# Design review: a minibinder against Rathayibacter glyoxalase

The binder covers a largely hydrophobic surface of Rathayibacter glyoxalase, made up of several strands, their neighboring loops and a short helix bearing two phenylalanines. It is an 83-residue, three-helix minibinder that lays helices 1 and 3 across this patch. All structures and binding outcomes here are computed predictions, not measurements.

Target sequence: MAVDSIFVNLPVTDLGRSTAFYTALGWSVNPLFSNEDAACIVASEHVYAMLLVHPFFSTFTSKTIIDAKDEVQALFALSVGSREEVDQLLKRGLEAGGAEPVPVQDLGFMYSRDLEDPDGHIWEFLHMDPAAAEAGPPAS

Starting binder sequence: NHELEMLTKLLGGMVGQRARVVRGEKQDAEIKEILRKLEKLAEQVEEIAESNWSDERIERELKRIFEELQKIAKELLAWRKRQ

Backbone model:
């Protein structure tokens, strides 16, 4: 059985603020699983983010929820179709109150930028150069 | 409806994860009742997944189960506070 989709559960301290941030990126809200405690964000057909207020999130685990402004849970890397899309996502995210915690990475074969959301959670948006992908590993 | 299939799987996972957490708690009568409620919700999610119900009915049932899960989550939090 193959993996089909990812649902990233993100603990958030202010659900309205976080929902506004992710919709400003151009992602949509699915109303069925969205209410006072949760927002179901649809990034794409197979990529979802569930924004969960801390009390609701804590019912998923006995572990401590980290403070993402000072601690890292994970870095979530998403591929997009072009350098321009990476830049547009960063533009929207920064205008919506996010941050760019590290400098852009431009390695020729890959272009990426990191976006920090209002709680400190980090998304890496990247584009792989199709020409580099077809060329394969460098000759040794 | 692909999105409804994905949301049904998500809800099943959310219910199942809560049941796993609850099984790890100190087992008293309250926690056992919370677990019973979660197991009942898991059965309801599976019924949806196996159904030929209309999209409208599936949406209504997913929303109801999600809201019931949130109520059970509040019961668990209240129980934890009393420990």
């Amino acid at each position: 059985m193959a993996v089909d989709s990812i649902f990233v559960n993100l603990p958030v301290t202010d659900l309205g603020r976080s929902t506004a941030f992710y919709t400003a990126l151009g992602w949509s809200v699915n109303p069925l699983f969205s209410n006072e405690d949760a927002a179901c964000i649809v990034a794409s057909e197979h990529v979802y983010a569930m924004l969960l207020v801390h009390p609701f999130f804590s019912t998923f685990t006995s572990k401590t929820i980290i403070d993402a402004k000072d601690e890292v849970q994970a870095l979530f890397a998403l591929s997009v179709g072009s350098r321009e899309e990476v830049d547009q996502l960063l533009k929207r995210g920064l205008e919506a109150g996010g941050a760019e915690p590290v400098p852009v990475q431009d390695l020729g074969f890959m272009y990426s930028r990191d976006l920090e959301d209002p709680d400190g959670h980090i998304w890496e948006f990247l584009h792989m150069d199709p020409a580099a992908a077809e060329a394969g590993p460098p000759a040794s | 409806n692909h999105e409804l299939e994905m949301l049904t799987k998500l809800l099943g996972g959310m219910v199942g994860q809560r049941a796993r957490v609850v099984r790890g708690e100190k087992q008293d009568a309250e926690i056992k009742e919370i677990l019973r409620k979660l197991e009942k919700l898991a059965e309801q999610v599976e019924e949806i997944a196996e159904s030929n119900w209309s999209d409208e009915r599936i949406e209504r049932e997913l929303k109801r189960i999600f809201e019931e899960l949130q109520k059970i989550a509040k019961e668990l939090l209240a129980w934890r506070k009393r420990q």

Each mutant is compared with the working design, the best binder so far, and its substitutions carry forward only if it improves on that design.

## 1. Leu77Val

Binder Leu77, on helix 3, rests against target Pro55 and Thr59. Put simply, Leu77Val is predicted to make the binder stick less tightly. Valine only grazes those residues and Ser58, so it is probably too short. A new salt bridge from binder Lys74 to target Asp37 does not compensate.

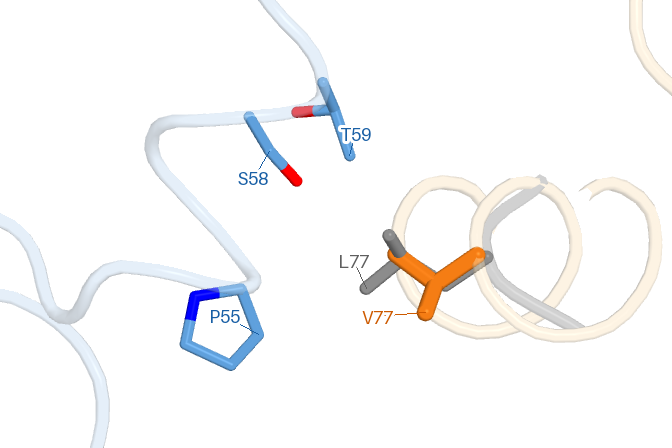
Leu77Val beside target Pro55, Ser58 and Thr59, with the old side chain gray, the new one orange and target residues blue. Only one of the repeated predictions is pictured each time, with dashes for its possible hydrogen bonds; the text counts only contacts that most of the models share.

## 2. Lys63Ile/Gln70Leu/Ala73Tyr

On helix 3, binder Lys63 skims target Pro31 and Leu32, Gln70 hydrogen-bonds to target Asn35 and Asp37, and Ala73 meets target Phe56 and Thr59. I read this trio as a predicted loss for binding. Ile63 settles on Leu32 and Tyr73 hydrogen-bonds to Asp37, but Leu70 cannot make glutamine's hydrogen bonds. Their loss, or tyrosine's bulk, may outweigh the additions.

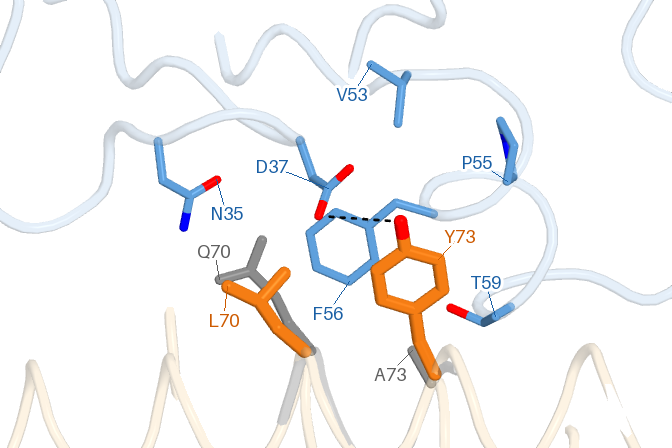
Ala73Tyr and Gln70Leu near target Asn35, Asp37, Pro55, Phe56 and Thr59.

## 3. Glu59Leu/Phe66Met/Gln70Val

Along helix 3, binder Glu59 touches target Leu32, Phe66 sits among target Phe33, Ala38 and Phe56, and Gln70 bonds to target Asn35 and Asp37. Swapped into the working design, these substitutions severely impair modeled binding. No reliable bound arrangement emerges, perhaps because aromatic packing and hydrogen bonds are removed together.

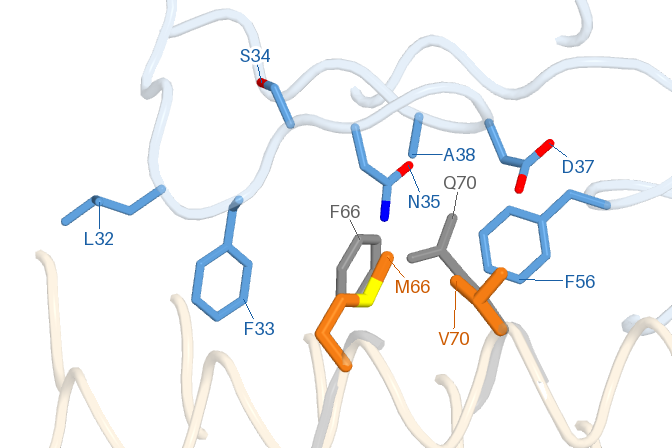
Phe66Met and Gln70Val with target Phe33, Asn35, Asp37, Ala38 and Phe56.

## 4. Leu77Phe

Binder Leu77 spans target Pro55 and Thr59. Under Leu77Phe, predicted affinity goes down. The ring keeps only Pro55, while binder Val21 loses target Phe60 and binder Gln70 loses its bond to target Asp37. With valine also worse, leucine's size and shape seem to suit this spot.

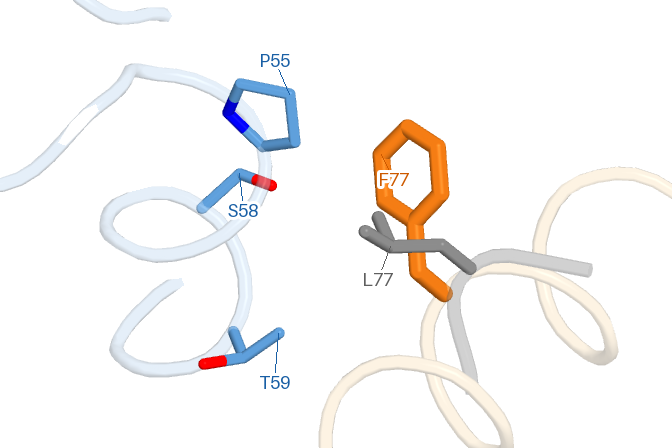
Leu77Phe beside target Pro55, Ser58 and Thr59.

## 5. Gln17Arg/Asn52Asp/Ile72Val

Binder Gln17, on helix 1, lies against target Phe60 and hydrogen-bonds to its backbone. Binder Asn52 (loop) and Ile72 (helix 3) make no lasting target contact. In short, this mutant is expected to stick about as before. Arg17 keeps the packing without the hydrogen bond, which suggests that bond is dispensable here, and the other two stay off the interface.

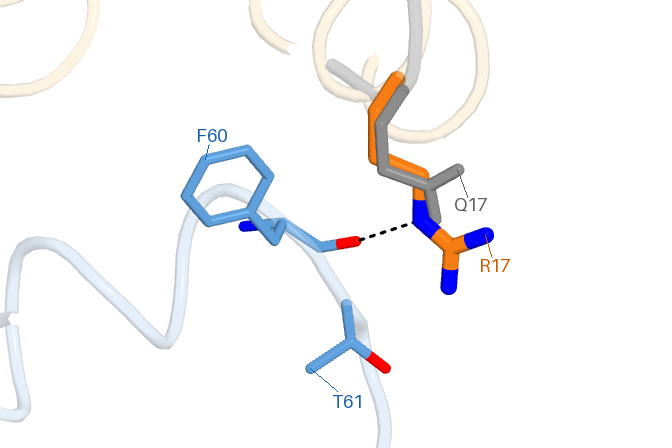
Gln17Arg beside target Phe60 and Thr61.

## 6. Glu3Phe/Glu59Arg/Leu76Pro

Binder Glu3, on helix 1, hydrogen-bonds to target Asn30, while Glu59 and Leu76, on helix 3, touch target Leu32 and Thr59 respectively. The way I see it, the combination is a large predicted loss. The binder finds no convincing placement. Proline probably disrupts helix 3, though losing the Asn30 bond may also contribute.

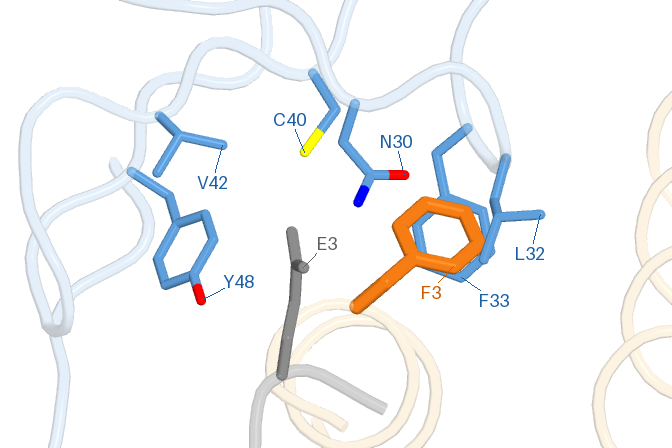
Glu3Phe, overlaid on the working design's pose, near target Asn30, Leu32, Phe33 and Tyr48.

## 7. Ala73Phe

Binder Ala73 tucks against target Phe56 and Thr59. Placed in the working design, Ala73Phe impairs predicted binding. The ring adds target Pro55, but binder Leu76 leaves Thr59 and binder Arg80 loses its bond to the target's Ser58 backbone. The extra bulk likely props the end of helix 3 away.

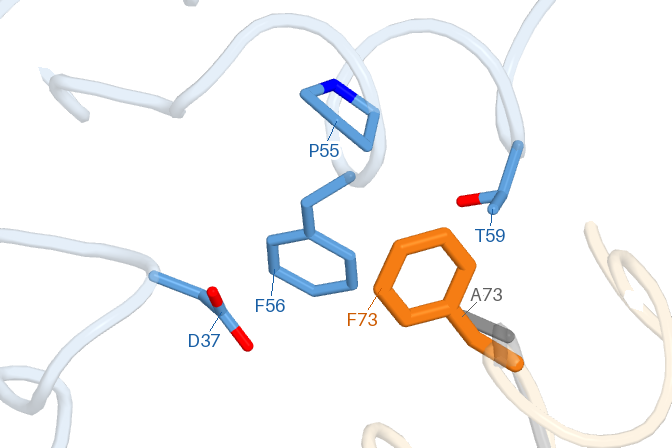
Ala73Phe among target Asp37, Pro55, Phe56 and Thr59.

## 8. Leu7Val/Ala73Tyr/Leu76Asn

Binder Leu7, on helix 1, contacts target Phe33, while Ala73 and Leu76 share target Thr59. Under these substitutions, computed affinity falls. Val7 retains Phe33, Asn76 disengages, and Tyr73 reaches target Phe60 as binder Met14 and Gln17 lose it. Tyrosine may displace helix 1, at a cost that new polar contacts from binder Lys63 and Lys74 do not repay.

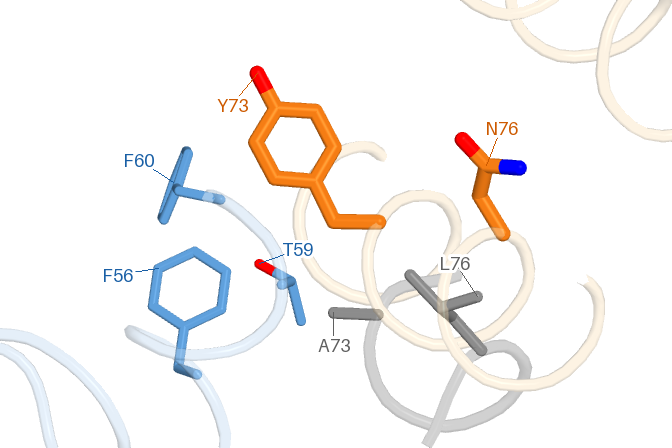
Ala73Tyr and Leu76Asn beside target Phe56, Thr59 and Phe60.

## 9. Glu59Lys

Binder Glu59 leans on target Leu32. Put simply, Glu59Lys leaves the predicted grip about the same. Lysine makes the same contact, so the side chain's carbon stem probably matters more than its charge.

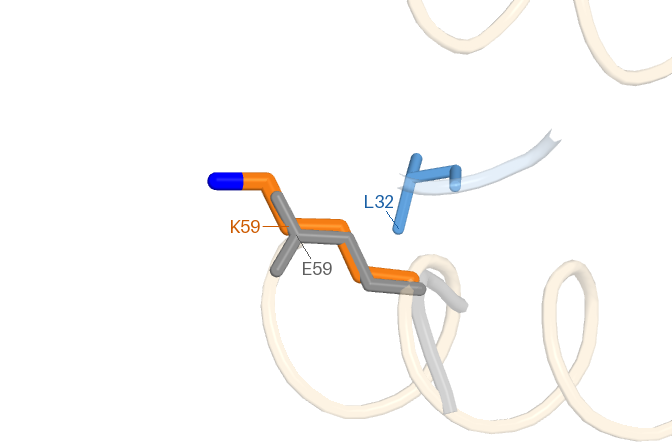
Glu59Lys beside target Leu32.

## 10. His2Phe

Binder His2, at the start of helix 1, lies against target Glu45 and His46. As I see it, His2Phe is a predicted gain for binding, and it joins the working design. Phenylalanine keeps both partners, and its less polar ring may pack better. Elsewhere, binder Phe66 gains target Met50, and binder Arg18 trades contact with target Phe56 for a bond to the Thr59 backbone.

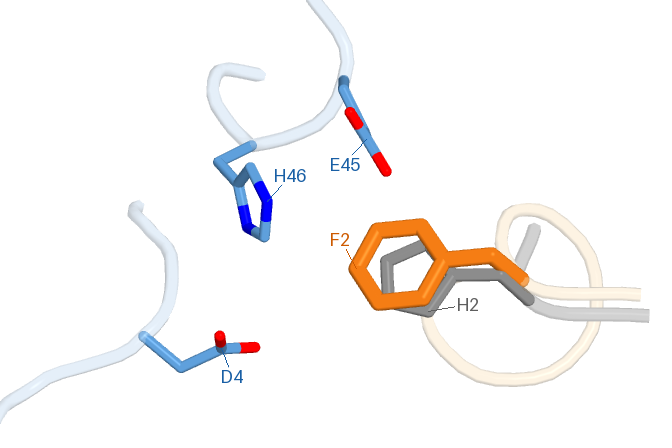
His2Phe near target Asp4, Glu45 and His46.

## 11. Phe66Pro

Binder Phe66 now nestles against target Phe33, Ala38 and Met50. Introduced into the working design, Phe66Pro greatly weakens modeled binding. No dependable complex forms in the prediction, plausibly because proline both removes the aromatic ring and distorts helix 3.

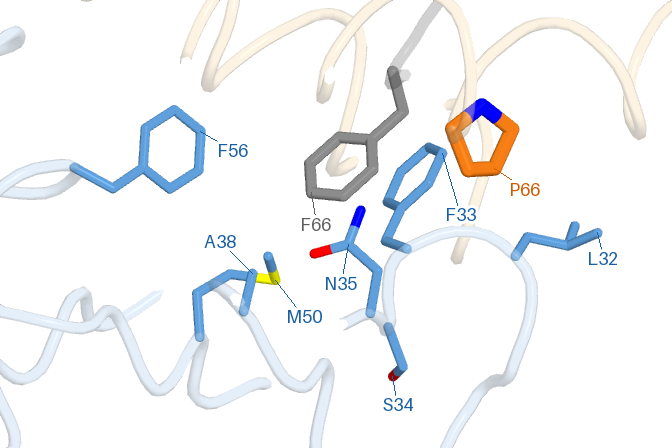
Phe66Pro, overlaid on the working design's pose, near target Phe33, Ala38, Met50 and Phe56.

## 12. Phe2Gln/Leu7Lys/Glu59Lys

Binder Phe2 covers target Glu45 and His46, Leu7 meets target Asn30 and Phe33, and Glu59 touches target Leu32. Under this set, predicted affinity drops sharply. Gln2 lets go, Lys7 lies on Leu32 and Phe33, and Lys59 only brushes Leu32. Binder Glu3, Leu10 and Leu11 also lose contacts. Since Glu59Lys alone is neutral in mutant 9, the missing ring and the charge beside Phe33 are likelier causes.

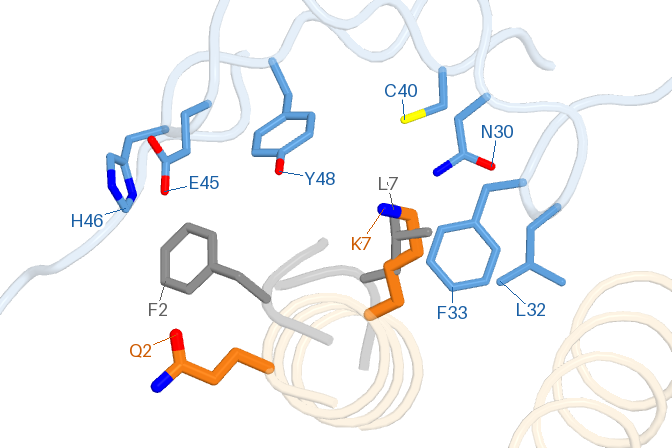
Leu7Lys and Phe2Gln with target Asn30, Leu32, Phe33, Glu45 and His46.

## 13. Ile31Asn

Binder Ile31 sits on helix 2, away from the target. Simply put, the Ile31Asn mutant is predicted to stick much as before. Asparagine does not engage the target either, which probably explains the indifference.

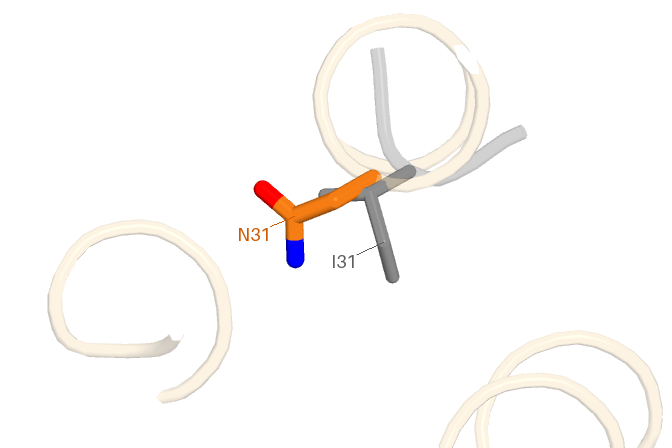
Ile31Asn, with no target residue near enough to draw.

## 14. Met6Phe

Binder Met6, on helix 1, fits against target Ser5, Phe7 and Tyr48. To my eye, Met6Phe is a large loss for predicted binding. The ring keeps those neighbors, but binder Leu10, Met14 and Leu62 lose target Met50, Phe56 and Phe33 respectively. A rigid ring in place of flexible methionine may unsettle the wider hydrophobic interface.

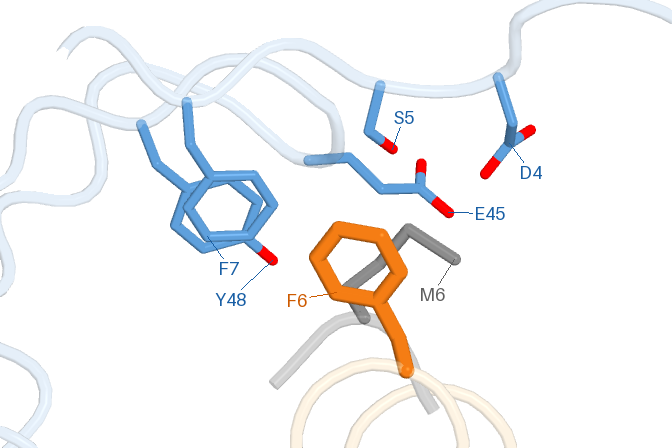
Met6Phe beside target Ser5, Phe7 and Tyr48.

## 15. Glu59Val/Lys63Ile/Phe66Asp

Binder Glu59 and, faintly, Lys63 touch target Leu32, while Phe66 contacts target Phe33, Ala38 and Met50. Built into the working design, these substitutions badly impair computed binding. The binder's position becomes uncertain. A carboxylate facing a hydrophobic patch is the likeliest cause, though it is not tested alone.

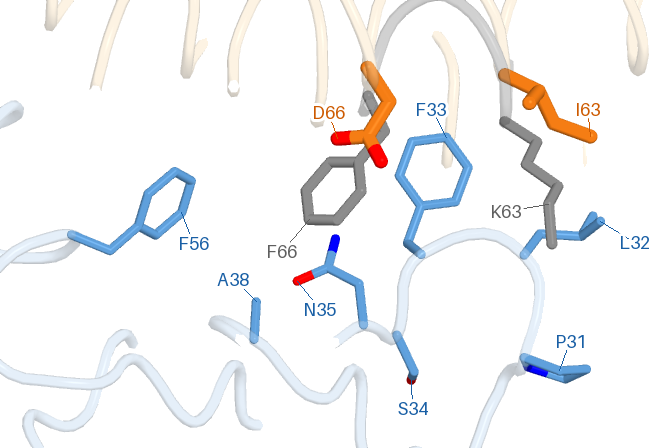
Phe66Asp and Lys63Ile with target Pro31, Leu32, Phe33, Ala38 and Phe56.

## 16. Met14Leu/Gln70Asn/Ala73Met

Binder Met14, on helix 1, reaches target Met50, Phe56 and Phe60. Binder Gln70 bonds to target Asn35 and Asp37, and Ala73 abuts target Phe56 and Thr59. With all three replaced, expected affinity falls steeply. There is no trustworthy pose to inspect, but shorter reach at positions 14 and 70 and crowding at 73 could each contribute.

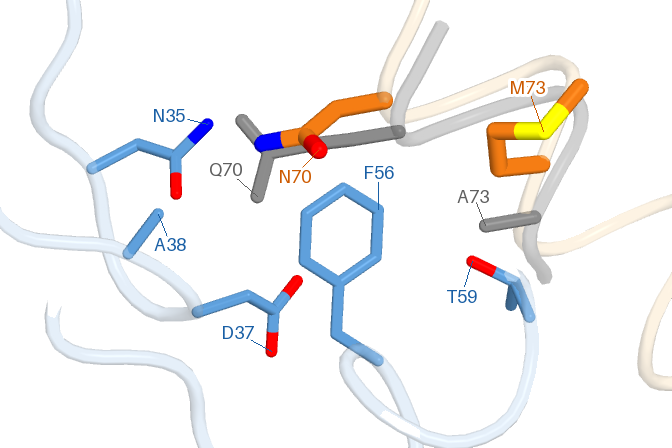
Gln70Asn and Ala73Met with target Asn35, Asp37, Phe56 and Thr59.

## 17. Gln17Arg/Arg18Gln/Leu76Phe

On helix 1, binder Gln17 and Arg18 hydrogen-bond to target Phe60 and Thr59 respectively, and binder Leu76 also touches Thr59. Put simply, this mutant is predicted to stick far more tightly, and it becomes the working design. The new residues keep the same partners, although Gln18 bonds only to Thr59's side chain, no longer its backbone. Binder Met14 gains target Leu52, and binder Arg80 bonds to the target's Thr61 backbone. Both helices may seat better, but this mutant alone cannot apportion credit.

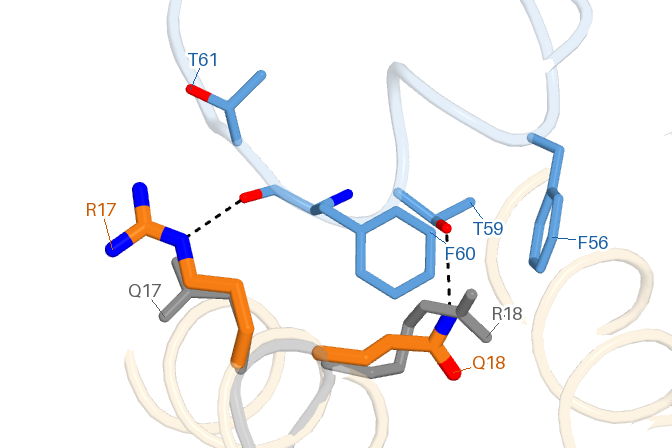
Arg18Gln and Gln17Arg beside target Phe56, Thr59, Phe60 and Thr61.

## 18. Gln18Arg

Binder Gln18 hydrogen-bonds to target Thr59 and rests against it and Phe60. The way I see it, restoring arginine is a large predicted loss, so glutamine stays. Arg18 regains the backbone bond, yet binder Met6 loses target Ser5 and binder Val21 loses target Thr61. Smaller, neutral glutamine seems to fit better and probably accounts for much of the preceding gain.

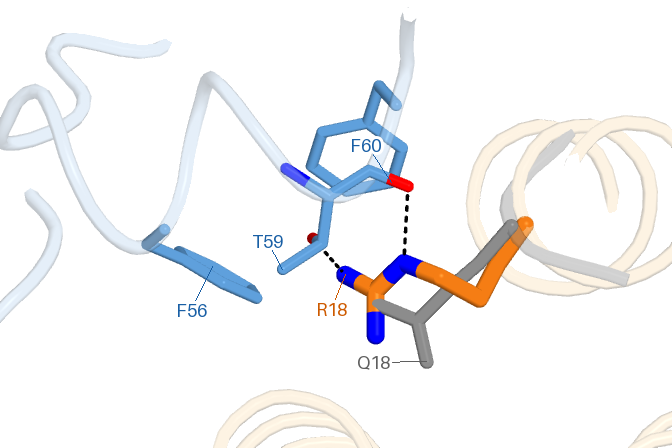
Gln18Arg beside target Phe56, Thr59 and Phe60.

## What the target wants from a binder

The best design is mutant 17, carrying His2Phe/Gln17Arg/Arg18Gln/Leu76Phe. It is predicted to bind far better than the start, with a confidently modeled interface.

Final binder sequence: NFELEMLTKLLGGMVGRQARVVRGEKQDAEIKEILRKLEKLAEQVEEIAESNWSDERIERELKRIFEELQKIAKEFLAWRKRQ

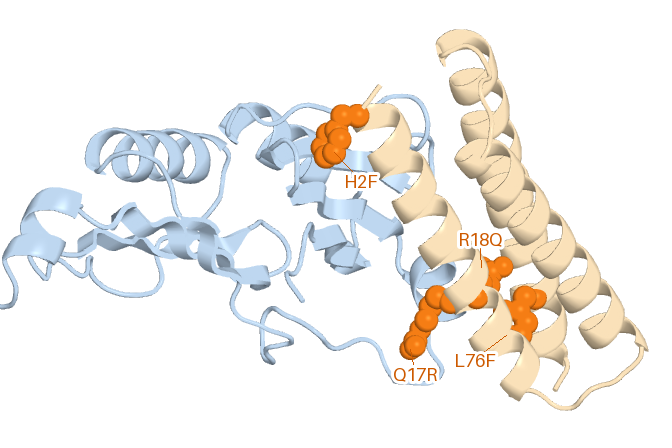
The final complex, with the target pale blue, the binder pale orange and side chains that differ from the start as orange spheres.

The predictions favor a hydrophobic center in which binder Met6, Leu7, Leu10, Leu11, Met14, Leu62 and Phe66 cover target Phe7, Phe33, Tyr48, Met50, Phe56 and Phe60. Single substitutions support phenylalanine at binder position 2, flexible methionine at 6, neutral glutamine at 18, small alanine at 73 and leucine at 77.

Binder Phe66 and the hydrogen-bonding Glu3 and Gln70 look worth keeping, though the evidence comes from proline or combined substitutions. Arg17 and Phe76 belong to the best design without a demonstrated benefit of their own. Binder positions 31 and 59 tolerate asparagine and lysine respectively.

The predictions disfavor aromatic bulk at binder positions 6, 73 and 77, a shorter side chain at 77, proline in helix 3 and, probably, charge at 7 or 66. They favor side chains that leave both helices seated over those that add a local contact at the expense of others.